The target is a phage protein from Vibrionaceae, or possibly one domain of it.

Target sequence: MAIQAVEVKRDEMGNFVHPDYPWALESGDYADVAMWFVDHGLFYQVDLFDRSASEELKREFYQSESKNLTIWNPKPPCAGAFLLAIQNYEDEPYAVWAVHAEQIRAV

Starting binder: QSFLENPRFKNPKFQELYEEMKKIVKKYMKDEKELKKKLKEAGREFFKKIETEPELPPGNPFYQILLIKILDYVKSQ

Predicted starting complex, target first:
């Protein structure tokens, strides 16, 4: 079935994971992941905190004891993008965005 | 439209990947399972070759778009 956007409800630490997030593919490589998204009619992008956040925000996050992600509000990379995840893995925060492939084909 | 005009599509290394993927389609079009396997292998080899390129982040959008277009073409046959 087609994966749809859901209301983004972040937990106390600022984490969010879409119910259909492909946990099983975290042991796969980027080619496995890319194929999974394409097979499900999706295009994905990863937004890395280290690359997109301001220097001030990065200092605040990395100097904090809590490593709380609520201070980070990643922006969608394009119209129609929806979040699959906002997570912190070993102090490397990231956001995963999905776009329905029909939007890519249309442009 | 704006994504297809991404400067990364003008990179000769991405054109090389596209040509390799077209050869794979010609060989494996009628065997979808093997086709997908070979397309993944081609991507892995390509990204190993260019892993030090700073402008090619993980989850490269060019590779994803090529997969979409190629698999759509195969399904339309």
């Amino acid at each position: 079935m087609a994966i749809q956007a859901v209301e983004v409800k972040r937990d106390e630490m600022g984490n969010f994971v879409h119910p259909d997030y492909p946990w099983a593919l975290e042991s796969g490589d980027y080619a496995d992941v890319a194929m999974w998204f394409v097979d499900h009619g999706l295009f994905y992008q990863v937004d890395l905190f280290d690359r997109s956040a301001s220097e001030e925000l990065k200092r605040e996050f990395y100097q904090s004891e809590s490593k709380n992600l609520t201070i980070w509000n990643p922006k969608p990379p394009c119209a129609g993008a929806f979040l699959l995840a906002i997570q912190n893995y070993e102090d490397e925060p990231y956001a995963v965005w999905a776009v329905h492939a029909e939007q890519i084909r249309a442009v | 439209q704006s994504f297809l005009e991404n400067p990364r599509f003008k990179n000769p290394k991405f054109q090389e990947l596209y040509e390799e993927m077209k050869k794979i389609v010609k060989k494996y079009m009628k065997d979808e399972k093997e086709l997908k396997k070979k397309l993944k292998e081609a991507g892995r080899e390509f990204f190993k070759k260019i892993e030090t390129e700073p402008e090619l982040p993980p989850g490269n959008p060019f590779y994803q778009i090529l997969l979409i277009k190629i698999l759509d073409y195969v399904k339309s046959q």

All structures and binding effects here are computed rather than measured, and may be mistaken.

We mutate only the binder, comparing each step with the best design so far, the reference. Gly59 grazes target Tyr44, and Tyr63 rests on target Ala34. Do Gly59→Met and Tyr63→Val strengthen or weaken the complex?

Prediction: They weaken it greatly. No reliable pose emerges, so the starting design remains the reference. Added bulk at 59 or the missing ring at 63 could be responsible.

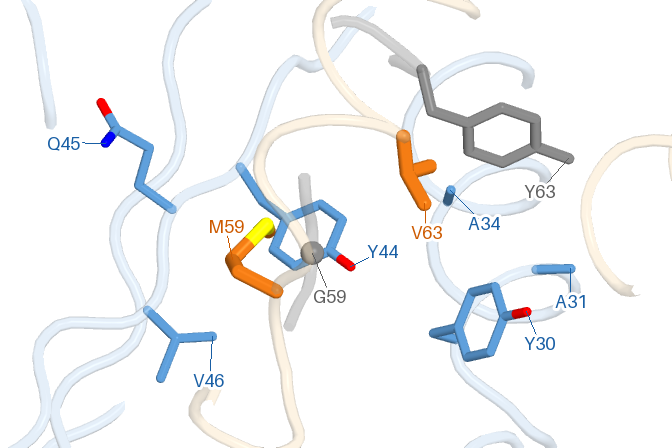
Gly59→Met and Tyr63→Val overlaid on the earlier pose near target Tyr44 and Ala34, with old side chains gray, new ones orange and target residues blue. In every panel, a dashed line is a polar contact in that particular model; the discussion ignores those that don't recur across predictions.

Leu67, in the binder's third helix, packs against target Ala34, Met35 and Val38. What does Leu67→Tyr do to the interaction?

Prediction: It loosens it severely, leaving the binder's position uncertain. This small nonpolar patch probably cannot accommodate a large ring and its hydroxyl.

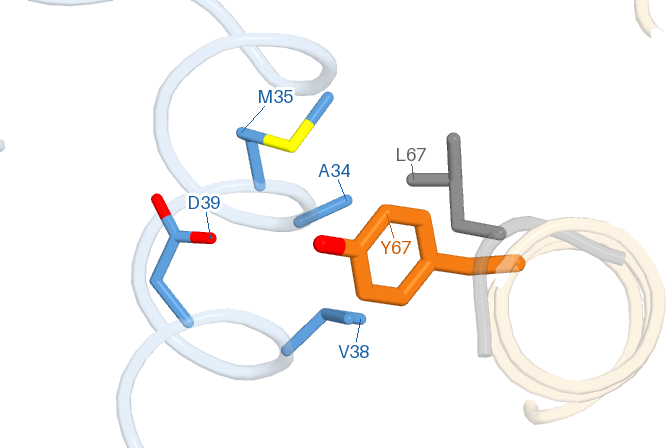
Leu67→Tyr overlaid on the earlier pose near target Ala34, Met35 and Val38.

Tyr63 and Leu67, one turn apart, share target Ala34. Are Tyr63→Ile and Leu67→Ile a good or bad idea for binding?

Prediction: Bad idea; binding drops sharply, with no dependable pose. Isoleucine is hydrophobic too, but branches next to the backbone, so shape may matter here.

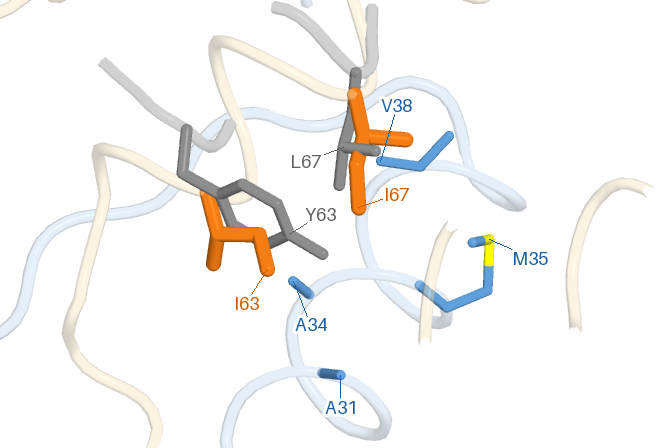
Tyr63→Ile and Leu67→Ile beside target Ala34, Met35 and Val38.

Take the same two residues, which cover that nonpolar stretch of target helix. After Tyr63→Glu and Leu67→Ala, does binding go down?

Prediction: Yes, a long way, and the model cannot place the binder confidently. Alanine likely leaves a gap, while glutamate brings charge to a greasy surface.

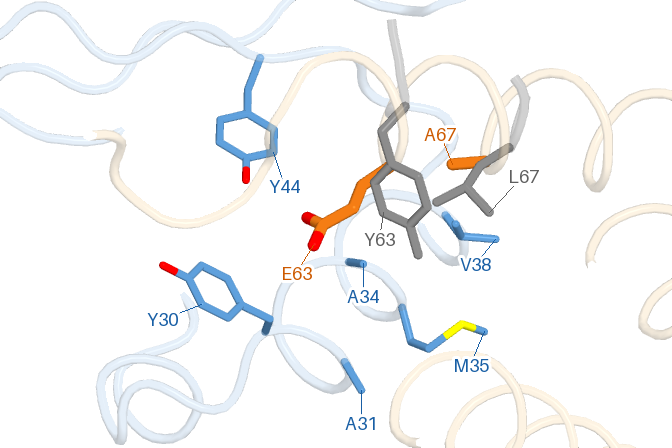
Tyr63→Glu and Leu67→Ala near target Ala31, Ala34 and Val38.

In the binder's second helix, Gly43 and Arg44 make backbone hydrogen bonds with target Tyr30, on which Phe47 packs. Arg44 also touches target Ala31 and forms salt bridges with target Asp29 and Asp32. Is binding diminished by Gly43→Leu, Arg44→Met and Phe47→Val?

Prediction: Yes, heavily. No convincing pose remains. Methionine cannot make salt bridges, though crowding at 43 or lost bulk at 47 could also contribute.

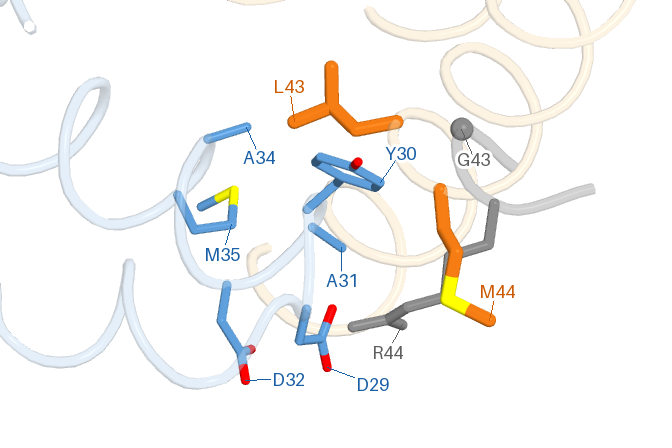
Gly43→Leu and Arg44→Met near target Asp29, Tyr30 and Asp32.

Lys40 pairs with target Asp32 and lies against target Ala31 and Met35; Pro57 has no lasting contact. Would Lys40→Phe and Pro57→Gly help or hurt?

Prediction: Hurt, badly, with the docking left unresolved. Phenylalanine gives up the positive charge, and glycine may make the backbone too flexible.

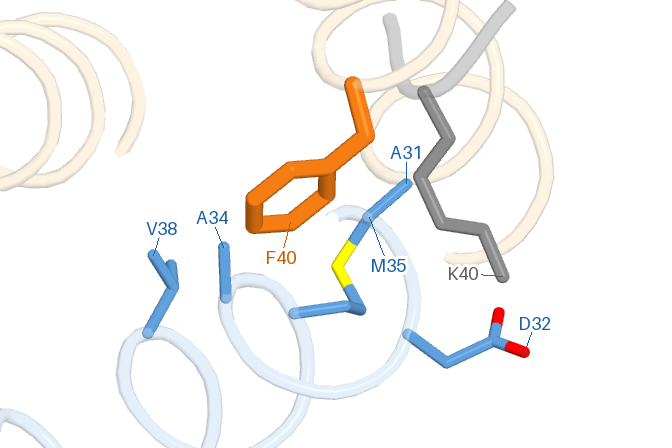
Lys40→Phe beside target Ala31, Asp32 and Met35.

Leu67 covers the target's nonpolar patch, Leu71 skims target Met35, Val38 and Asp39, and Asp72 forms a salt bridge with target Arg105. Do Leu67→Ile, Leu71→Pro and Asp72→Glu strengthen or weaken the complex?

Prediction: They weaken it, and the pose is unreliable. Helix-breaking proline is a natural suspect, but it is not tested alone.

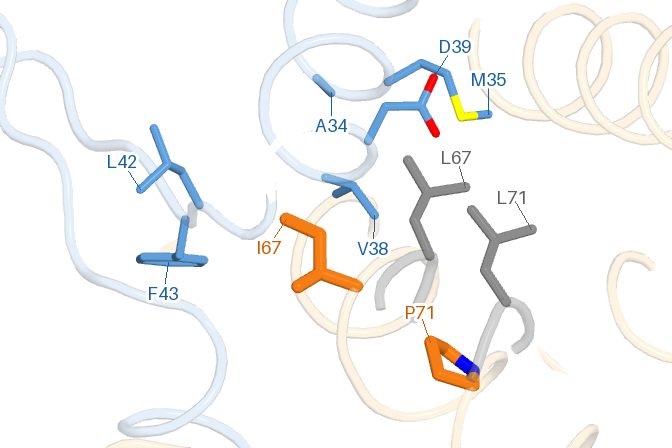
Leu67→Ile and Leu71→Pro overlaid on the earlier pose near target Met35, Val38 and Asp39.

Phe47 leans on target Tyr30, Pro57 lacks a steady partner, and Asp72 pairs with target Arg105. What do Phe47→Leu, Pro57→Glu and Asp72→Thr do to the interaction?

Prediction: They loosen it. Leu47 keeps target Tyr30, which gains contacts with binder Asn60 and Tyr63 but loses its hydrogen bonds to Gly43 and Arg44. Glu57 gains a salt bridge to target Arg51, while Thr72 and Ile68 both lose target Arg105. The new charge pair apparently cannot offset the losses.

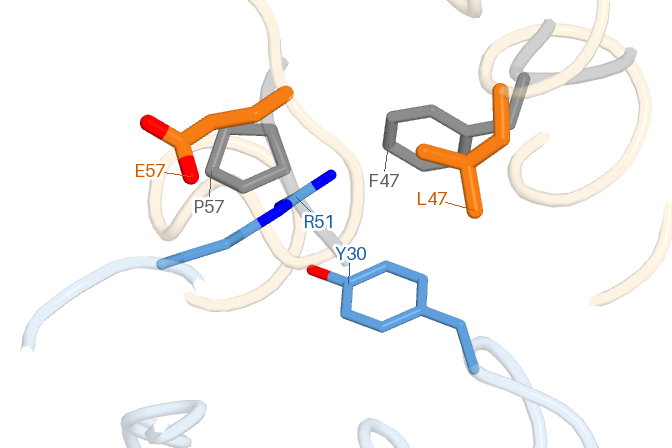
Phe47→Leu and Pro57→Glu with target Tyr30 and Arg51.

Tyr63 sits on target Ala34. Gln64 packs against target Phe43 and Tyr44, hydrogen bonding to the latter's backbone. Tyr63→Trp with Gln64→Asn: good idea or bad?

Prediction: Bad idea; affinity plunges and no pose is trustworthy. The shorter asparagine may not reach the target's strand, or tryptophan may be too large.

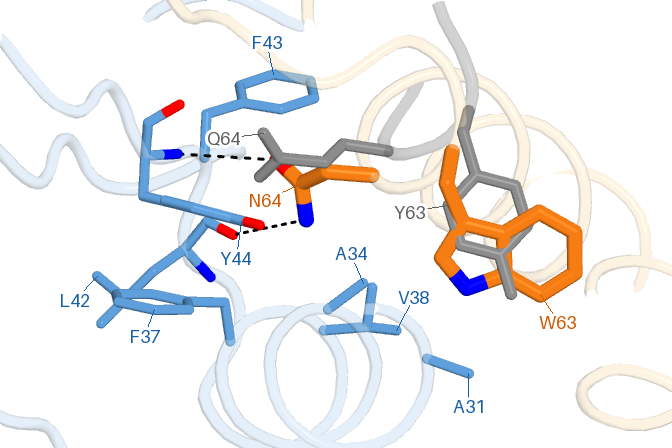
Tyr63→Trp and Gln64→Asn near target Ala34, Phe43 and Tyr44.

Lys36 lies along target Met35 and pairs with target Asp39. Leu39 only brushes that methionine, as Gly59 does target Tyr44. After Lys36→Gln, Leu39→Tyr and Gly59→Lys, does binding fall?

Prediction: Yes, steeply. The binder has no clear placement. A charge is removed and two side chains grow, and we cannot separate those effects.

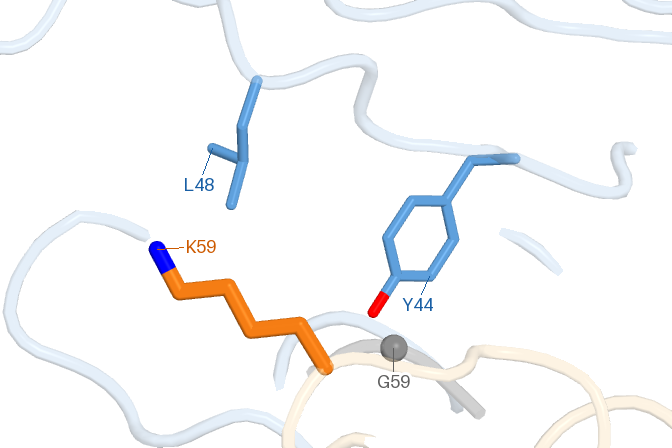
Gly59→Lys overlaid on the earlier pose near target Tyr44 and Leu48.

Now consider Lys36 alone, with its contacts to target Met35 and Asp39. Is binding diminished in the Lys36→Phe variant?

Prediction: Yes, greatly, and the pose becomes uncertain. A ring might pack on methionine but cannot pair with aspartate. Together with the glutamine variant, this suggests the positive charge matters.

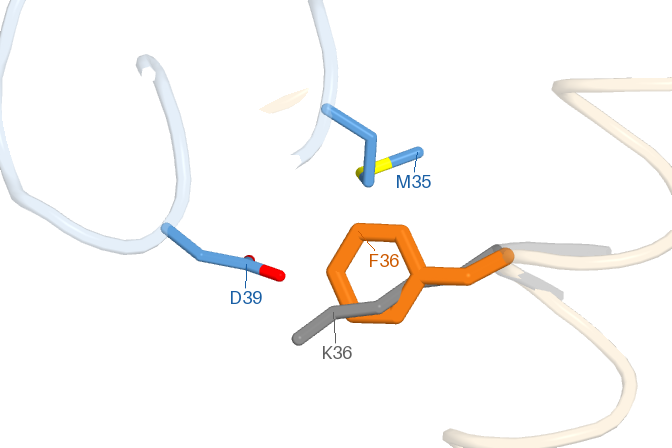
Lys36→Phe overlaid on the earlier pose beside target Met35 and Asp39.

Leu39 is at the fringe of target Met35, while Arg44 bridges target Asp29 and Asp32. Would Leu39→Trp and Arg44→Gln help or hurt?

Prediction: Hurt considerably, with no credible docking. Neutral glutamine is probably a poor partner for two acids, and tryptophan may crowd its neighbours.

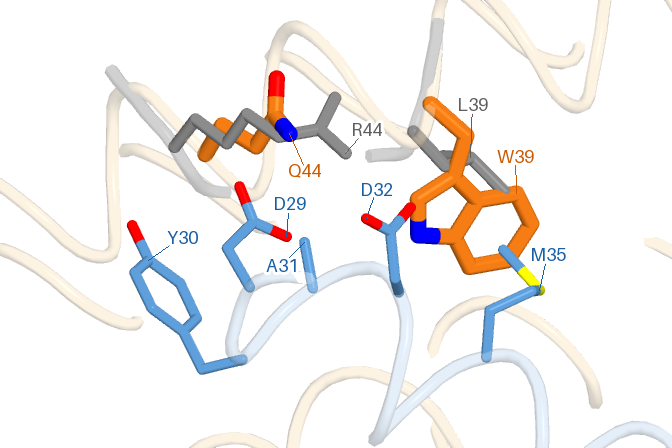
Leu39→Trp and Arg44→Gln overlaid on the earlier pose near target Asp29, Asp32 and Met35.

Pro57, early in the third helix, makes no consistent target contact. Does Pro57→Gln strengthen or weaken the complex?

Prediction: It strengthens it, and this becomes the reference. Gln57 only grazes target Arg51. Phe47 gains target Ala31 and Ile68 gains target Ile104, while Arg44 leaves that alanine and both backbone bonds to target Tyr30 disappear. Removing proline may let the helix settle differently. Glycine and glutamate here came with other mutations, which could have masked any benefit.

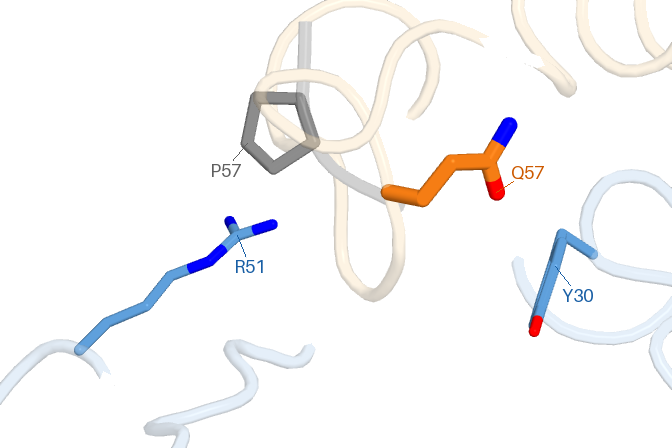
Pro57→Gln with target Tyr30 and Arg51.

In this reference, Leu67 still spans target Ala34, Met35 and Val38. What does Leu67→Val do to the interaction?

Prediction: It loosens it drastically. Val67 keeps target Met35 and Val38 but loses Ala34. Ile65 picks up target Phe43, and Ile68 slips off target Ile104. Valine seems too short for a site that fits leucine closely.

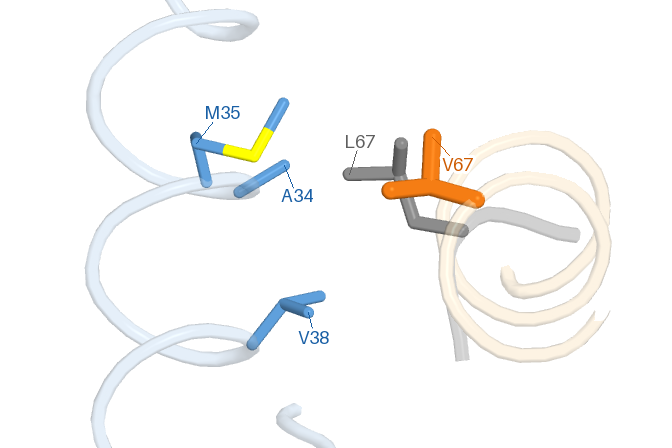
Leu67→Val against target Ala34, Met35 and Val38.

Asp72 both packs and pairs with target Arg105. Is Asp72→Phe a good or bad idea?

Prediction: Bad idea; binding falls sharply, without a reliable pose. Stacking a ring on arginine apparently cannot replace the salt bridge. Even glutamate appeared in a poorer variant, though alongside other mutations.

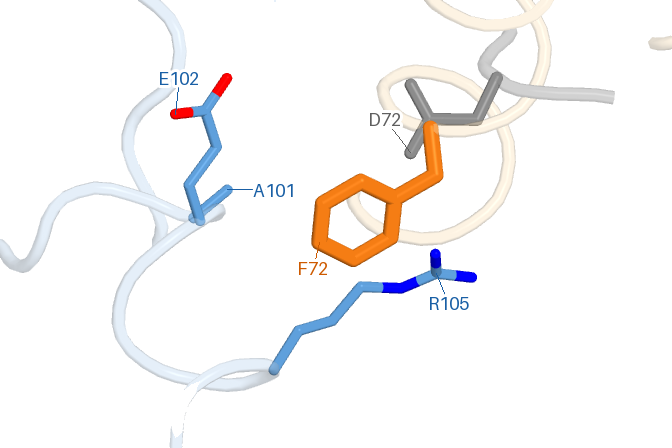
Asp72→Phe near target Ala101, Glu102 and Arg105.

Pro54 has no steady target contact, and Leu71 lightly touches target Met35 and Val38. After Pro54→Ala and Leu71→Ile, does binding go down?

Prediction: Yes, by a lot, and the placement is doubtful. Such slight contacts do not explain the loss.

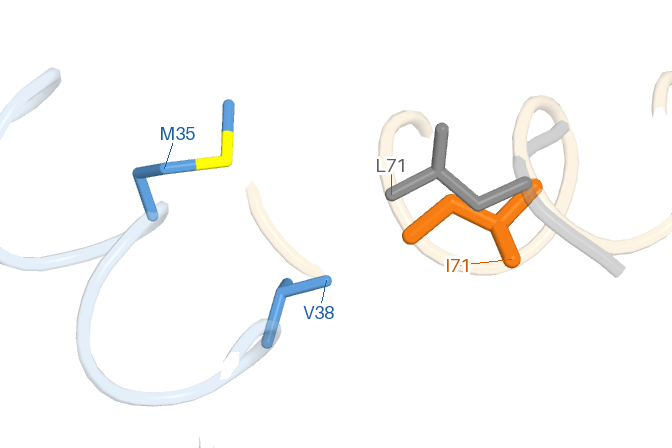
Leu71→Ile near target Met35 and Val38.

Phe47 now rests on target Tyr30 and Ala31, and Leu67 on target Ala34, Met35 and Val38. Is binding diminished by Phe47→Leu and Leu67→Gln?

Prediction: Yes, severely, with no firm pose. A polar amide likely suits the nonpolar patch poorly, although the smaller side chain at 47 may share the blame.

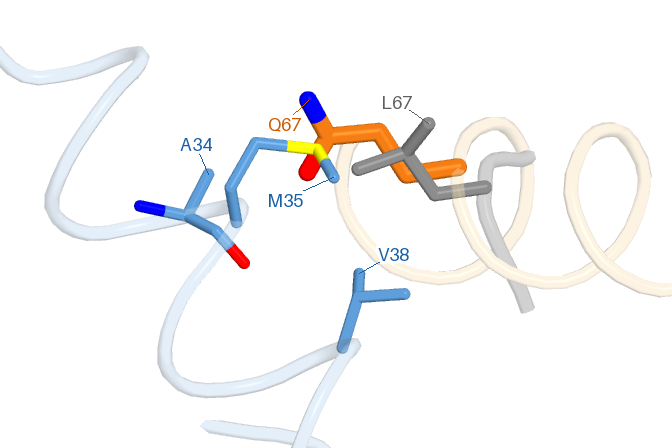
Leu67→Gln beside target Ala34, Met35 and Val38.

Pro61 has no stable contact in the reference, and Ile65 packs against target Ile104. Would Pro61→Val and Ile65→Val help or hurt?

Prediction: Help, and both join the reference. Val61 packs on target Phe43, Val65 just brushes target Phe43 and Ile104, and Leu56 reaches target Tyr30. Better cover of these aromatic rings may explain the gain, but neither mutation is tested separately.

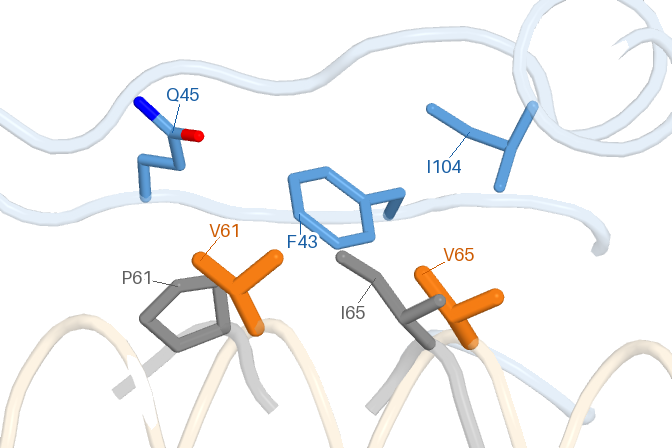
Pro61→Val and Ile65→Val near target Phe43, Gln45 and Ile104.

Thr52, in a loop, and Pro54 have no regular target partners; Val61 lies on target Phe43. Do Thr52→Ser, Pro54→Asp and Val61→Asn strengthen or weaken the complex?

Prediction: They strengthen it, and all three are kept. Ser52 still has no steady contact. Asp54 forms a salt bridge with target Arg51, against which Glu53 now packs. Asn61 retains target Phe43 and adds packing and a hydrogen bond with target Gln45. These polar pairings plausibly help, though their shares are unknown.

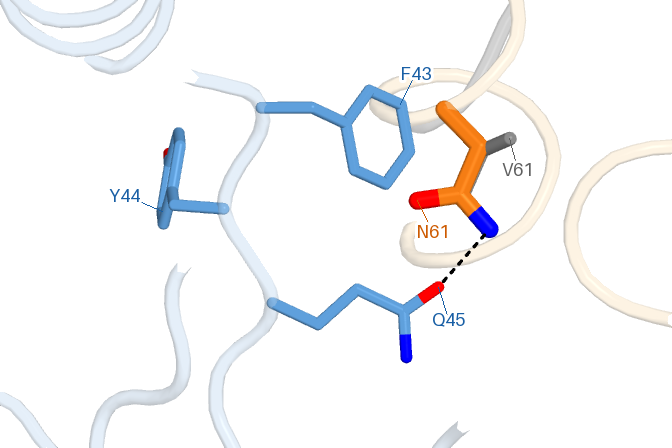
Val61→Asn with target Phe43, Tyr44 and Gln45.

That design is the best overall, carrying Thr52→Ser, Pro54→Asp, Pro57→Gln, Pro61→Asn and Ile65→Val. It has a confidently modelled interface and is predicted to bind far better than the start.

Final binder: QSFLENPRFKNPKFQELYEEMKKIVKKYMKDEKELKKKLKEAGREFFKKIESEDELQPGNNFYQVLLIKILDYVKSQ

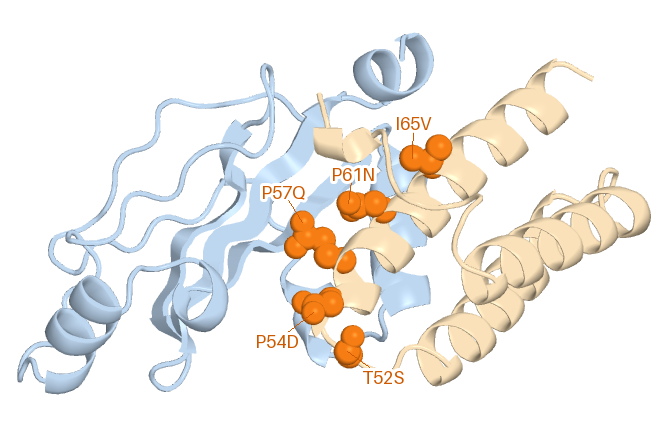
The final complex, target pale blue and binder pale orange, with side chains that differ from the start as orange spheres.

So what does this target want? The predictions favor a closely fitted nonpolar centre: binder Leu67 on target Ala34, Met35 and Val38, flanked by Tyr63 and Ile68, with Phe47 and Leu56 on target Tyr30. Around it they favor complementary charges: binder Lys36, Lys40 and Arg44 facing target Asp39, Asp32 and Asp29, and binder Asp54 and Asp72 facing target Arg51 and Arg105. Along the target strand from Phe43 to Gln45, they favor the hydrogen-bonding amides of binder Asn60, Asn61 and Gln64, with glutamine preferred to proline nearby at 57.

They argue against resizing Leu67 or putting aromatic rings in place of Lys36 or Asp72. Less certainly, since these mutations came in groups, they discourage replacing Tyr63, neutralizing Lys40 or Arg44, and adding bulk at binder positions 39, 43 or 59.